# Designing a minibinder for an M1 family metallopeptidase

The target is an M1 family metallopeptidase from Gammaproteobacteria, possibly just one domain of it.

Target sequence: MQTIIVNSRGQVRPTRVTKEQGDVLPLVFDFSLLLPTVDSYTVQGDMPVTGHSQDGSRITVTLNTGQACRTYDLVVRATGNGETRAATVQVKVEDRERGWNSMDCGCGGYW

Starting binder sequence: GRVYEPDVVLVKDEDRVLTAAQFIARFGYRLEPVEDLPPESETREITVNGKTYTITIYYFPAN

Predicted complex (target, then binder):
Amino acid sequence: MQTIIVNSRGQVRPTRVTKEQGDVLPLVFDFSLLLPTVDSYTVQGDMPVTGHSQDGSRITVTLNTGQACRTYDLVVRATGNGETRAATVQVKVEDRERGWNSMDCGCGGYW
Amino acid sequence: GRVYEPDVVLVKDEDRVLTAAQFIARFGYRLEPVEDLPPESETREITVNGKTYTITIYYFPAN
């Protein structure tokens, strides 16, 4: 289970996560250091998700399969104490069956 | 180069998010800033008083 931290200054880490295409797994957004209470939230972006839930200042988003070699945006906006703060991460989907021996995914970018 | 501070630690064994100050106070483990382009986070095992914990250290840009 991977956790995205939003610090007291509203900065997000990590800003990018990777997953294997076939995995359906939770990604946790922890706002506890910025928003001690969260009254509501939204999940936006083009990353396929199967569901999401809240536990206090933590928002768990369950990532669906997605398409290999695609990088998606996932945005969680949390509202608490009269503030709405957003955490954006990129989700890079990889295909384990093509292996590391192949770069045919074309997943280039910043590396 | 730019300095990055280890401002937040997740203690994975407990699923508990701590500030650096809270982590140091509880575990007595020193966290060091890094220069240049570090990983945004790193996971390591630490042993404190004979107990091993898995922690993730999150690095944020210094102001």

All structures and binding outcomes here come from computational prediction, and none has been measured experimentally.

## Around the target's R13, P14 and T15

The first variant is E40->A/Y58->H. The binder's E40, in a loop, lies against target R13, P14 and T15 and hydrogen-bonds to T15, including its backbone. Y58, in binder strand 4, hydrogen-bonds to the target's T3 backbone and rests on I5, R13 and P14. The modelled interface deteriorates sharply, and no reliable bound arrangement emerges. Alanine cannot make glutamate's side-chain hydrogen bonds and histidine is shorter than tyrosine, so either edit could be responsible.

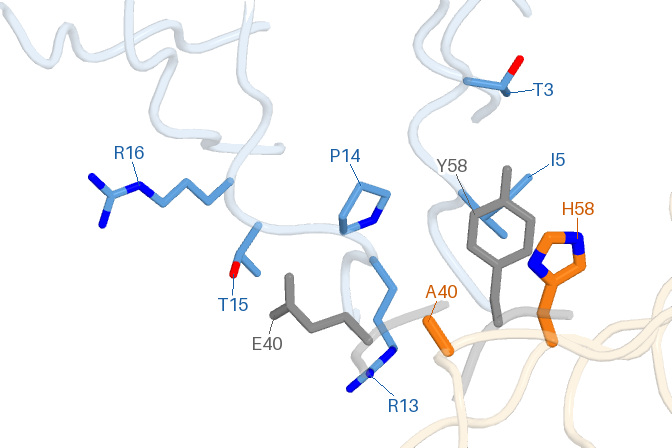
E40->A/Y58->H near target T3, I5, R13, P14 and T15, with old side chains gray, new ones orange and target residues blue. Only one of the repeated predictions is pictured each time, with dashes for its possible hydrogen bonds; a bond that most other predictions lack is treated as absent in the text.

E40->L/Y58->E changes the same two binder residues flanking target P14. This variant is predicted to bind far worse than the starting design, with no dependable placement on the target. Leucine offers bulk without a polar tip, and a glutamate at 58 probably suits target I5 less well than a ring does.

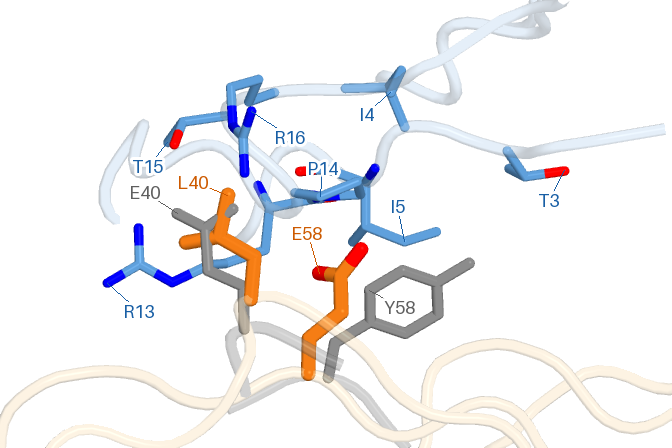
Y58->E/E40->L near target T3, I5, R13, P14 and T15.

T19->W/E40->V pairs an edit at E40 with one in binder strand 2, where T19 grazes target L33. Predicted binding is much weaker, and the binder's position is uncertain. Valine cannot keep the side-chain bonds to target T15, though the bulky tryptophan may also interfere.

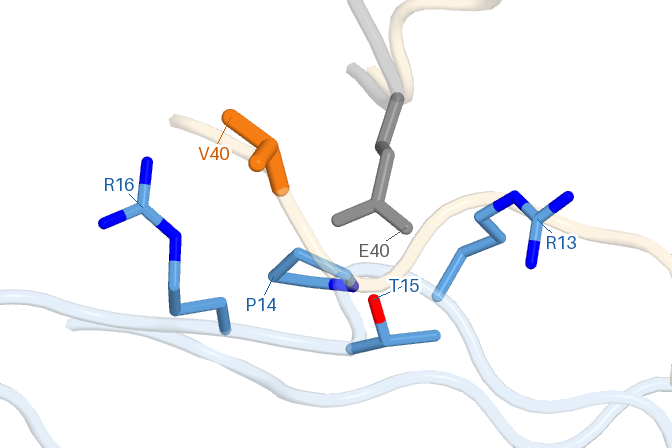
E40->V beside target R13, P14, T15 and R16.

In E40->Y/Y59->F, the second edit falls on a strand 4 residue whose backbone hydrogen-bonds to target R13. The modelled interface deteriorates greatly. F59 keeps that bond, while Y40 only brushes R13 and leaves target P14 and T15 behind. The lost glutamate is therefore the likelier cause.

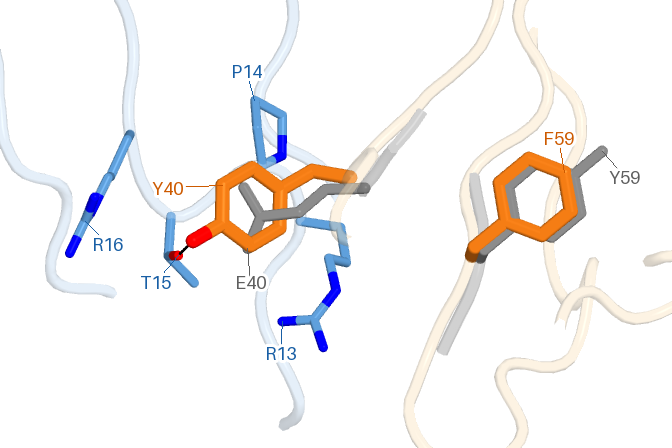
E40->Y/Y59->F near target R13, P14 and T15.

L18->M/P39->D edits binder strand 2 and the loop, at residues with no lasting target contact. The variant is predicted to bind far more weakly. M18 stays clear of the target and D39 skims its P14. Binder D7 gains a hydrogen bond to target N7, but E40 slips off target P14 and F60 off target I5. Proline restricts the backbone, so P39 may help position its neighbour E40.

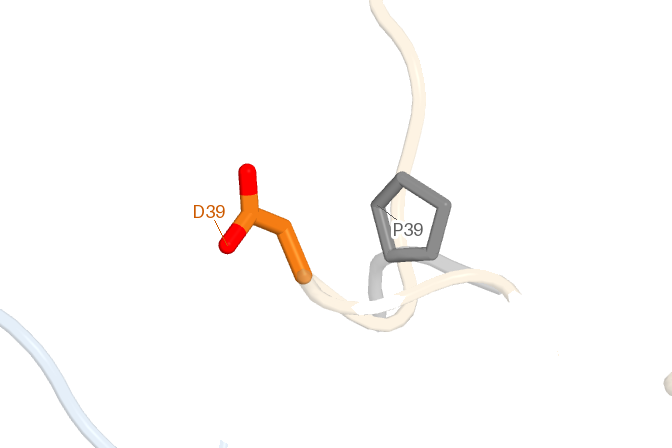
P39->D, with no target residue near enough to draw.

## The binder's C-terminal region and its partners

Next comes P61->K/N63->R. Binder P61 ends strand 4, resting on target R13 and making a backbone hydrogen bond to target R9, which the terminal N63 lightly touches. Predicted binding is far worse, and the model cannot place the binder with confidence. Added positive charge near these arginines may be repelled, and losing proline may loosen the chain.

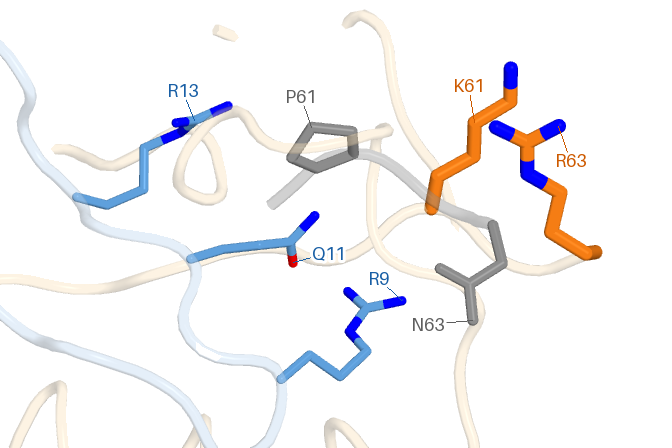
P61->K/N63->R near target R9, Q11 and R13.

D15->I/F60->W alters binder strands 2 and 4. D15 forms a salt bridge and a backbone hydrogen bond with target R58, while F60 lies across target I5, N7, Q11, V12 and R13. The modelled interface deteriorates severely, leaving no trustworthy complex. Isoleucine cannot pair with arginine's charge, and tryptophan may be too large for the site.

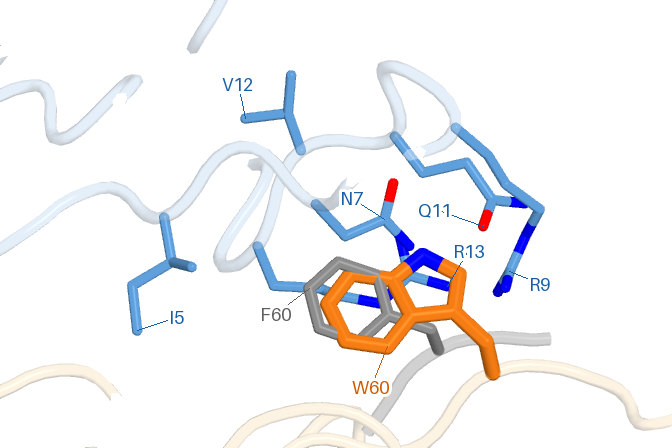
F60->W among target I5, N7, Q11, V12 and R13.

S41->D/N63->D replaces a serine in binder strand 3 that has no persistent target contact, along with the asparagine at the edge of target R9. This variant is predicted to bind more tightly and becomes the best design so far. D41 now sits against target P14, while D63 still only grazes R9. The new packing may help, as may extra negative charge facing an arginine-rich surface, but the edits cannot be credited separately.

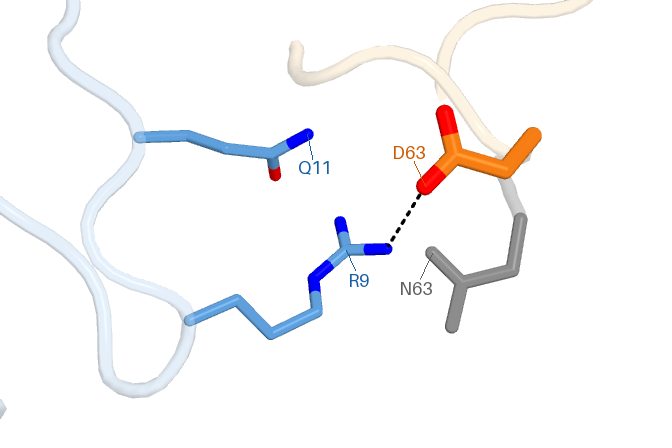
N63->D near target R9 and Q11.

## The binder's loop and target R13

Building on that design, P38->D/D41->E changes a loop proline with no regular target contact and lengthens the acid on target P14. The modelled interface improves, so both edits are carried forward in the best design so far. D38 forms a salt bridge with target R13. E41 stays on P14 and hydrogen-bonds to target Q2, plausibly thanks to its longer reach. These gains appear to outweigh binder F60 leaving target I5 and P61 leaving R13.

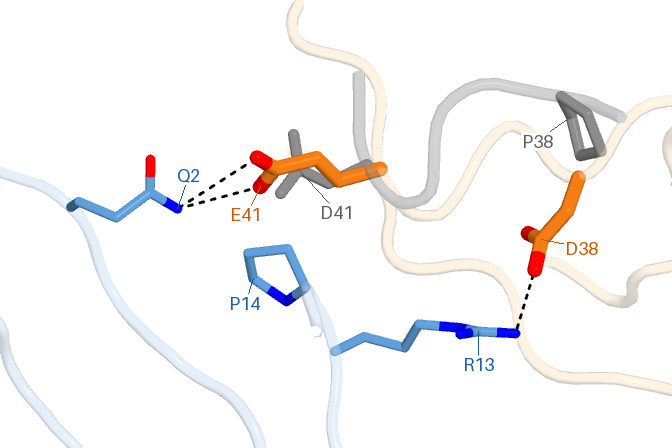
D41->E/P38->D near target Q2, R13 and P14.

Y4->E/E40->T edits a tyrosine in binder strand 1 that just reaches target R13, and E40, which now adds a salt bridge with R13 to its earlier contacts. The variant is predicted to bind much worse than the best design so far. E4 pairs with R13, but T40 merely rests on that arginine, binder D38 loses its salt bridge and Y58 leaves target P14. Despite gains elsewhere, an acid at 4 does not seem to replace one that also holds target T15.

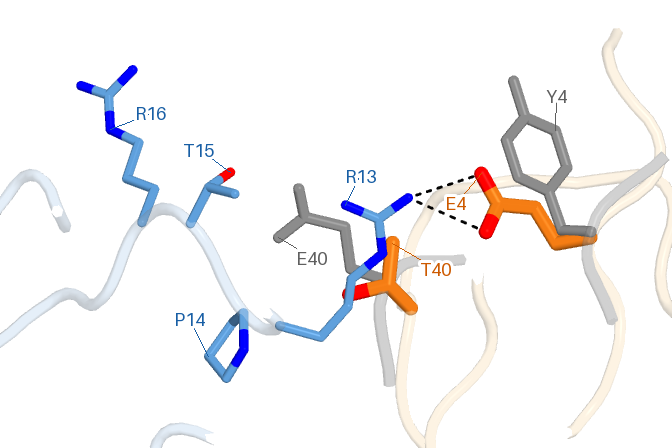
E40->T/Y4->E near target R13, P14 and T15.

D38->Y/P39->D replaces the binder aspartate paired with target R13 and the adjacent proline, which has no sustained contact. Predicted binding weakens greatly. Neither new residue engages the target, although binder D15 regains a backbone bond to target R58. Shifting the acid along by one residue does not preserve the salt bridge, and removing P39 may again unsettle the loop.

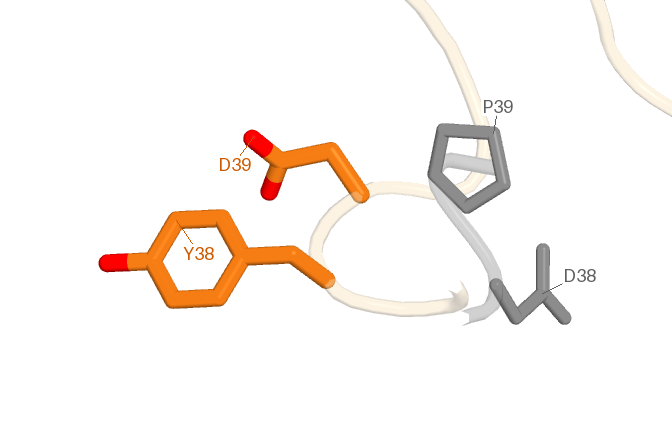
D38->Y/P39->D, with no target residue within drawing range.

## The binder's strands and surrounding charges

D15->S/F60->V shrinks two binder residues: the aspartate paired with target R58 and the phenylalanine now lying on target N7, Q11 and R13. The modelled interface deteriorates drastically, and no convincing binding mode is found. Serine lacks the charge and valine covers less surface than the ring, so both are plausible causes.

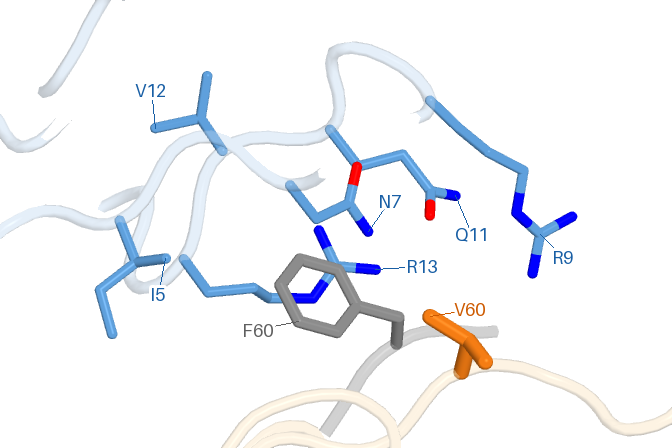
F60->V among target N7, Q11, V12 and R13.

V17->E/D38->G changes a valine in binder strand 2 that nestles against target I5 and L33, together with the aspartate on target R13. This variant is predicted to bind far more weakly, and where it would sit is unclear. A charge is probably costly on that hydrophobic patch, especially near target D30, while glycine gives up the salt bridge and adds flexibility.

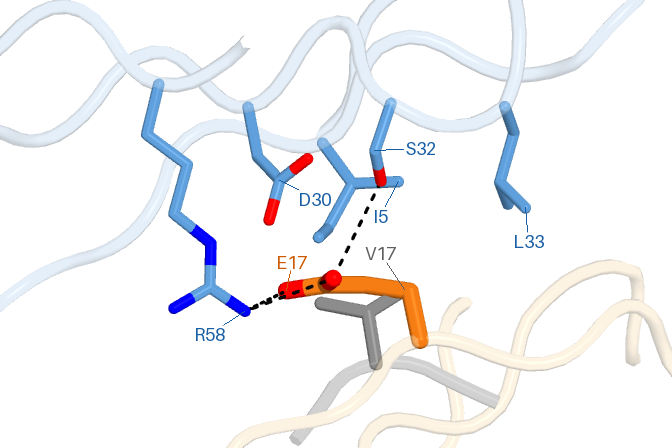
V17->E near target I5, D30 and L33.

D38->V/D63->Q removes the binder acids that pair with target R13 and skim target R9. Predicted binding is worse, though the drop is more moderate. V38 makes no lasting contact, and Q63 remains at the fringe of R9. The missing salt bridge is the visible change, but reduced negative charge at the tail could contribute.

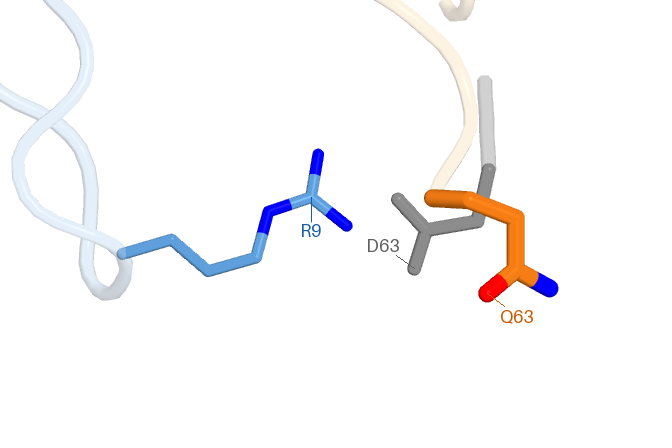
D63->Q near target R9.

E40->N/Y58->V shortens the binder residues that hydrogen-bond to target T15 and T3 and share P14. The modelled interface deteriorates markedly. N40 only glances off R13 and P14, and V58 retains just R13. Binder E41 loses target Q2 and P14, and V17 loses target I5, although contacts appear at binder D7, L10 and D15. Asparagine's polarity apparently does not suffice in this pairing, perhaps because it lacks glutamate's reach and charge.

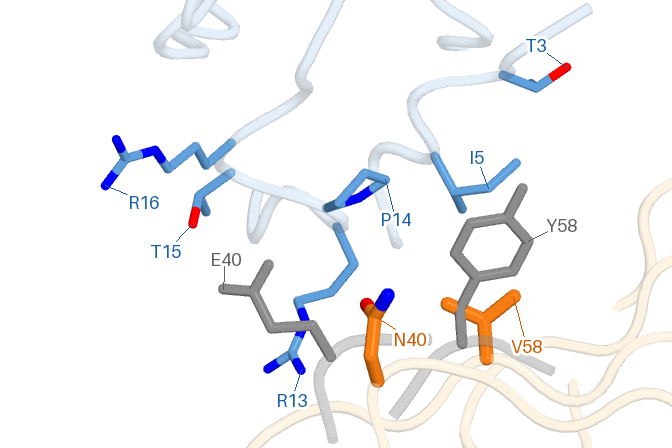
E40->N/Y58->V near target T3, I5, R13, P14 and T15.

V17->L/F60->W enlarges the binder side chains on target I5 and L33 and on target N7, Q11 and R13. The variant is predicted to bind much worse. L17 additionally reaches target D30, and W60 hydrogen-bonds to Q11 but leaves N7. The binder shifts, gaining hydrogen bonds at D7 and D15, while D38 loses its salt bridge and E40 loses its packing on R13 and its bond to the T15 backbone. Extra bulk may push the loop out of position.

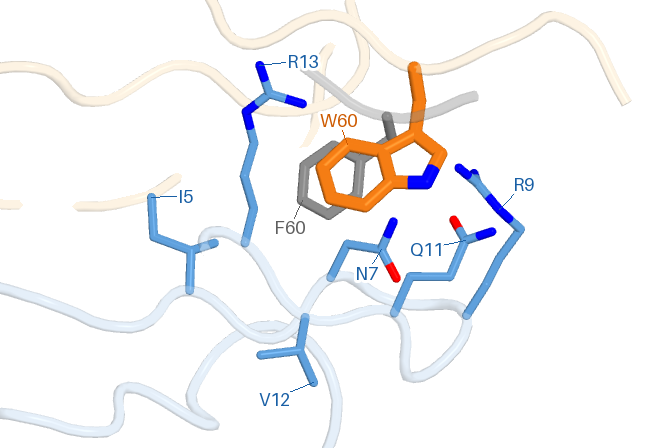
F60->W beside target N7, Q11 and R13.

## What the target wants from a binder

The best design overall is P38->D/S41->E/N63->D relative to the start. It is predicted to bind far better than the starting design, and its interface is modelled with confidence.

Final binder sequence: GRVYEPDVVLVKDEDRVLTAAQFIARFGYRLEPVEDLDPEEETREITVNGKTYTITIYYFPAD

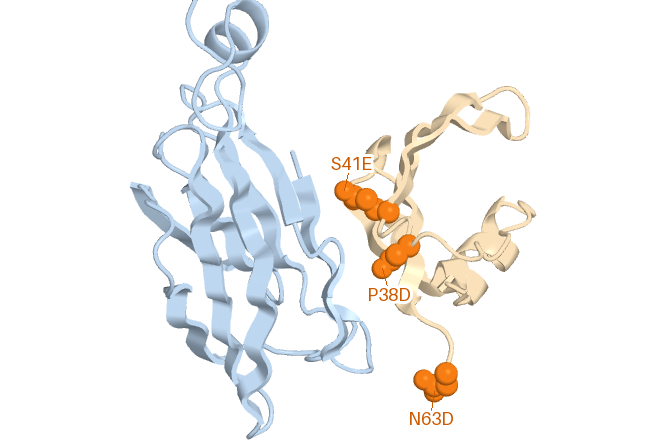
The whole final complex, with the target pale blue, the binder pale orange and side chains that differ from the start as orange spheres.

The predictions favor an acidic binder segment around target R13, P14 and T15. Glutamate at 40 has the most support: it pairs with R13 and hydrogen-bonds to T15, and every variant replacing it is predicted to bind far worse. Aspartate at 38 also pairs with R13, and glutamate at 41 reaches target Q2. Proline between D38 and E40 seems worth keeping for the loop's shape.

On the binder's strands, the predictions favor tyrosine at 58 for target T3, I5, R13 and P14, and phenylalanine at 60 for target N7, Q11 and R13, with the backbone of Y59 bonded to R13. They also favor compact valines at 8 and 17 on target I5 and L33, and aspartate at 15 opposite target R58.

The predictions argue against positive charge near target R9 and R13, removing the acids that face arginines, charge on the I5 and L33 patch, and larger or smaller side chains at binder position 60. Because every variant combines two edits, these preferences remain inferences about individual positions.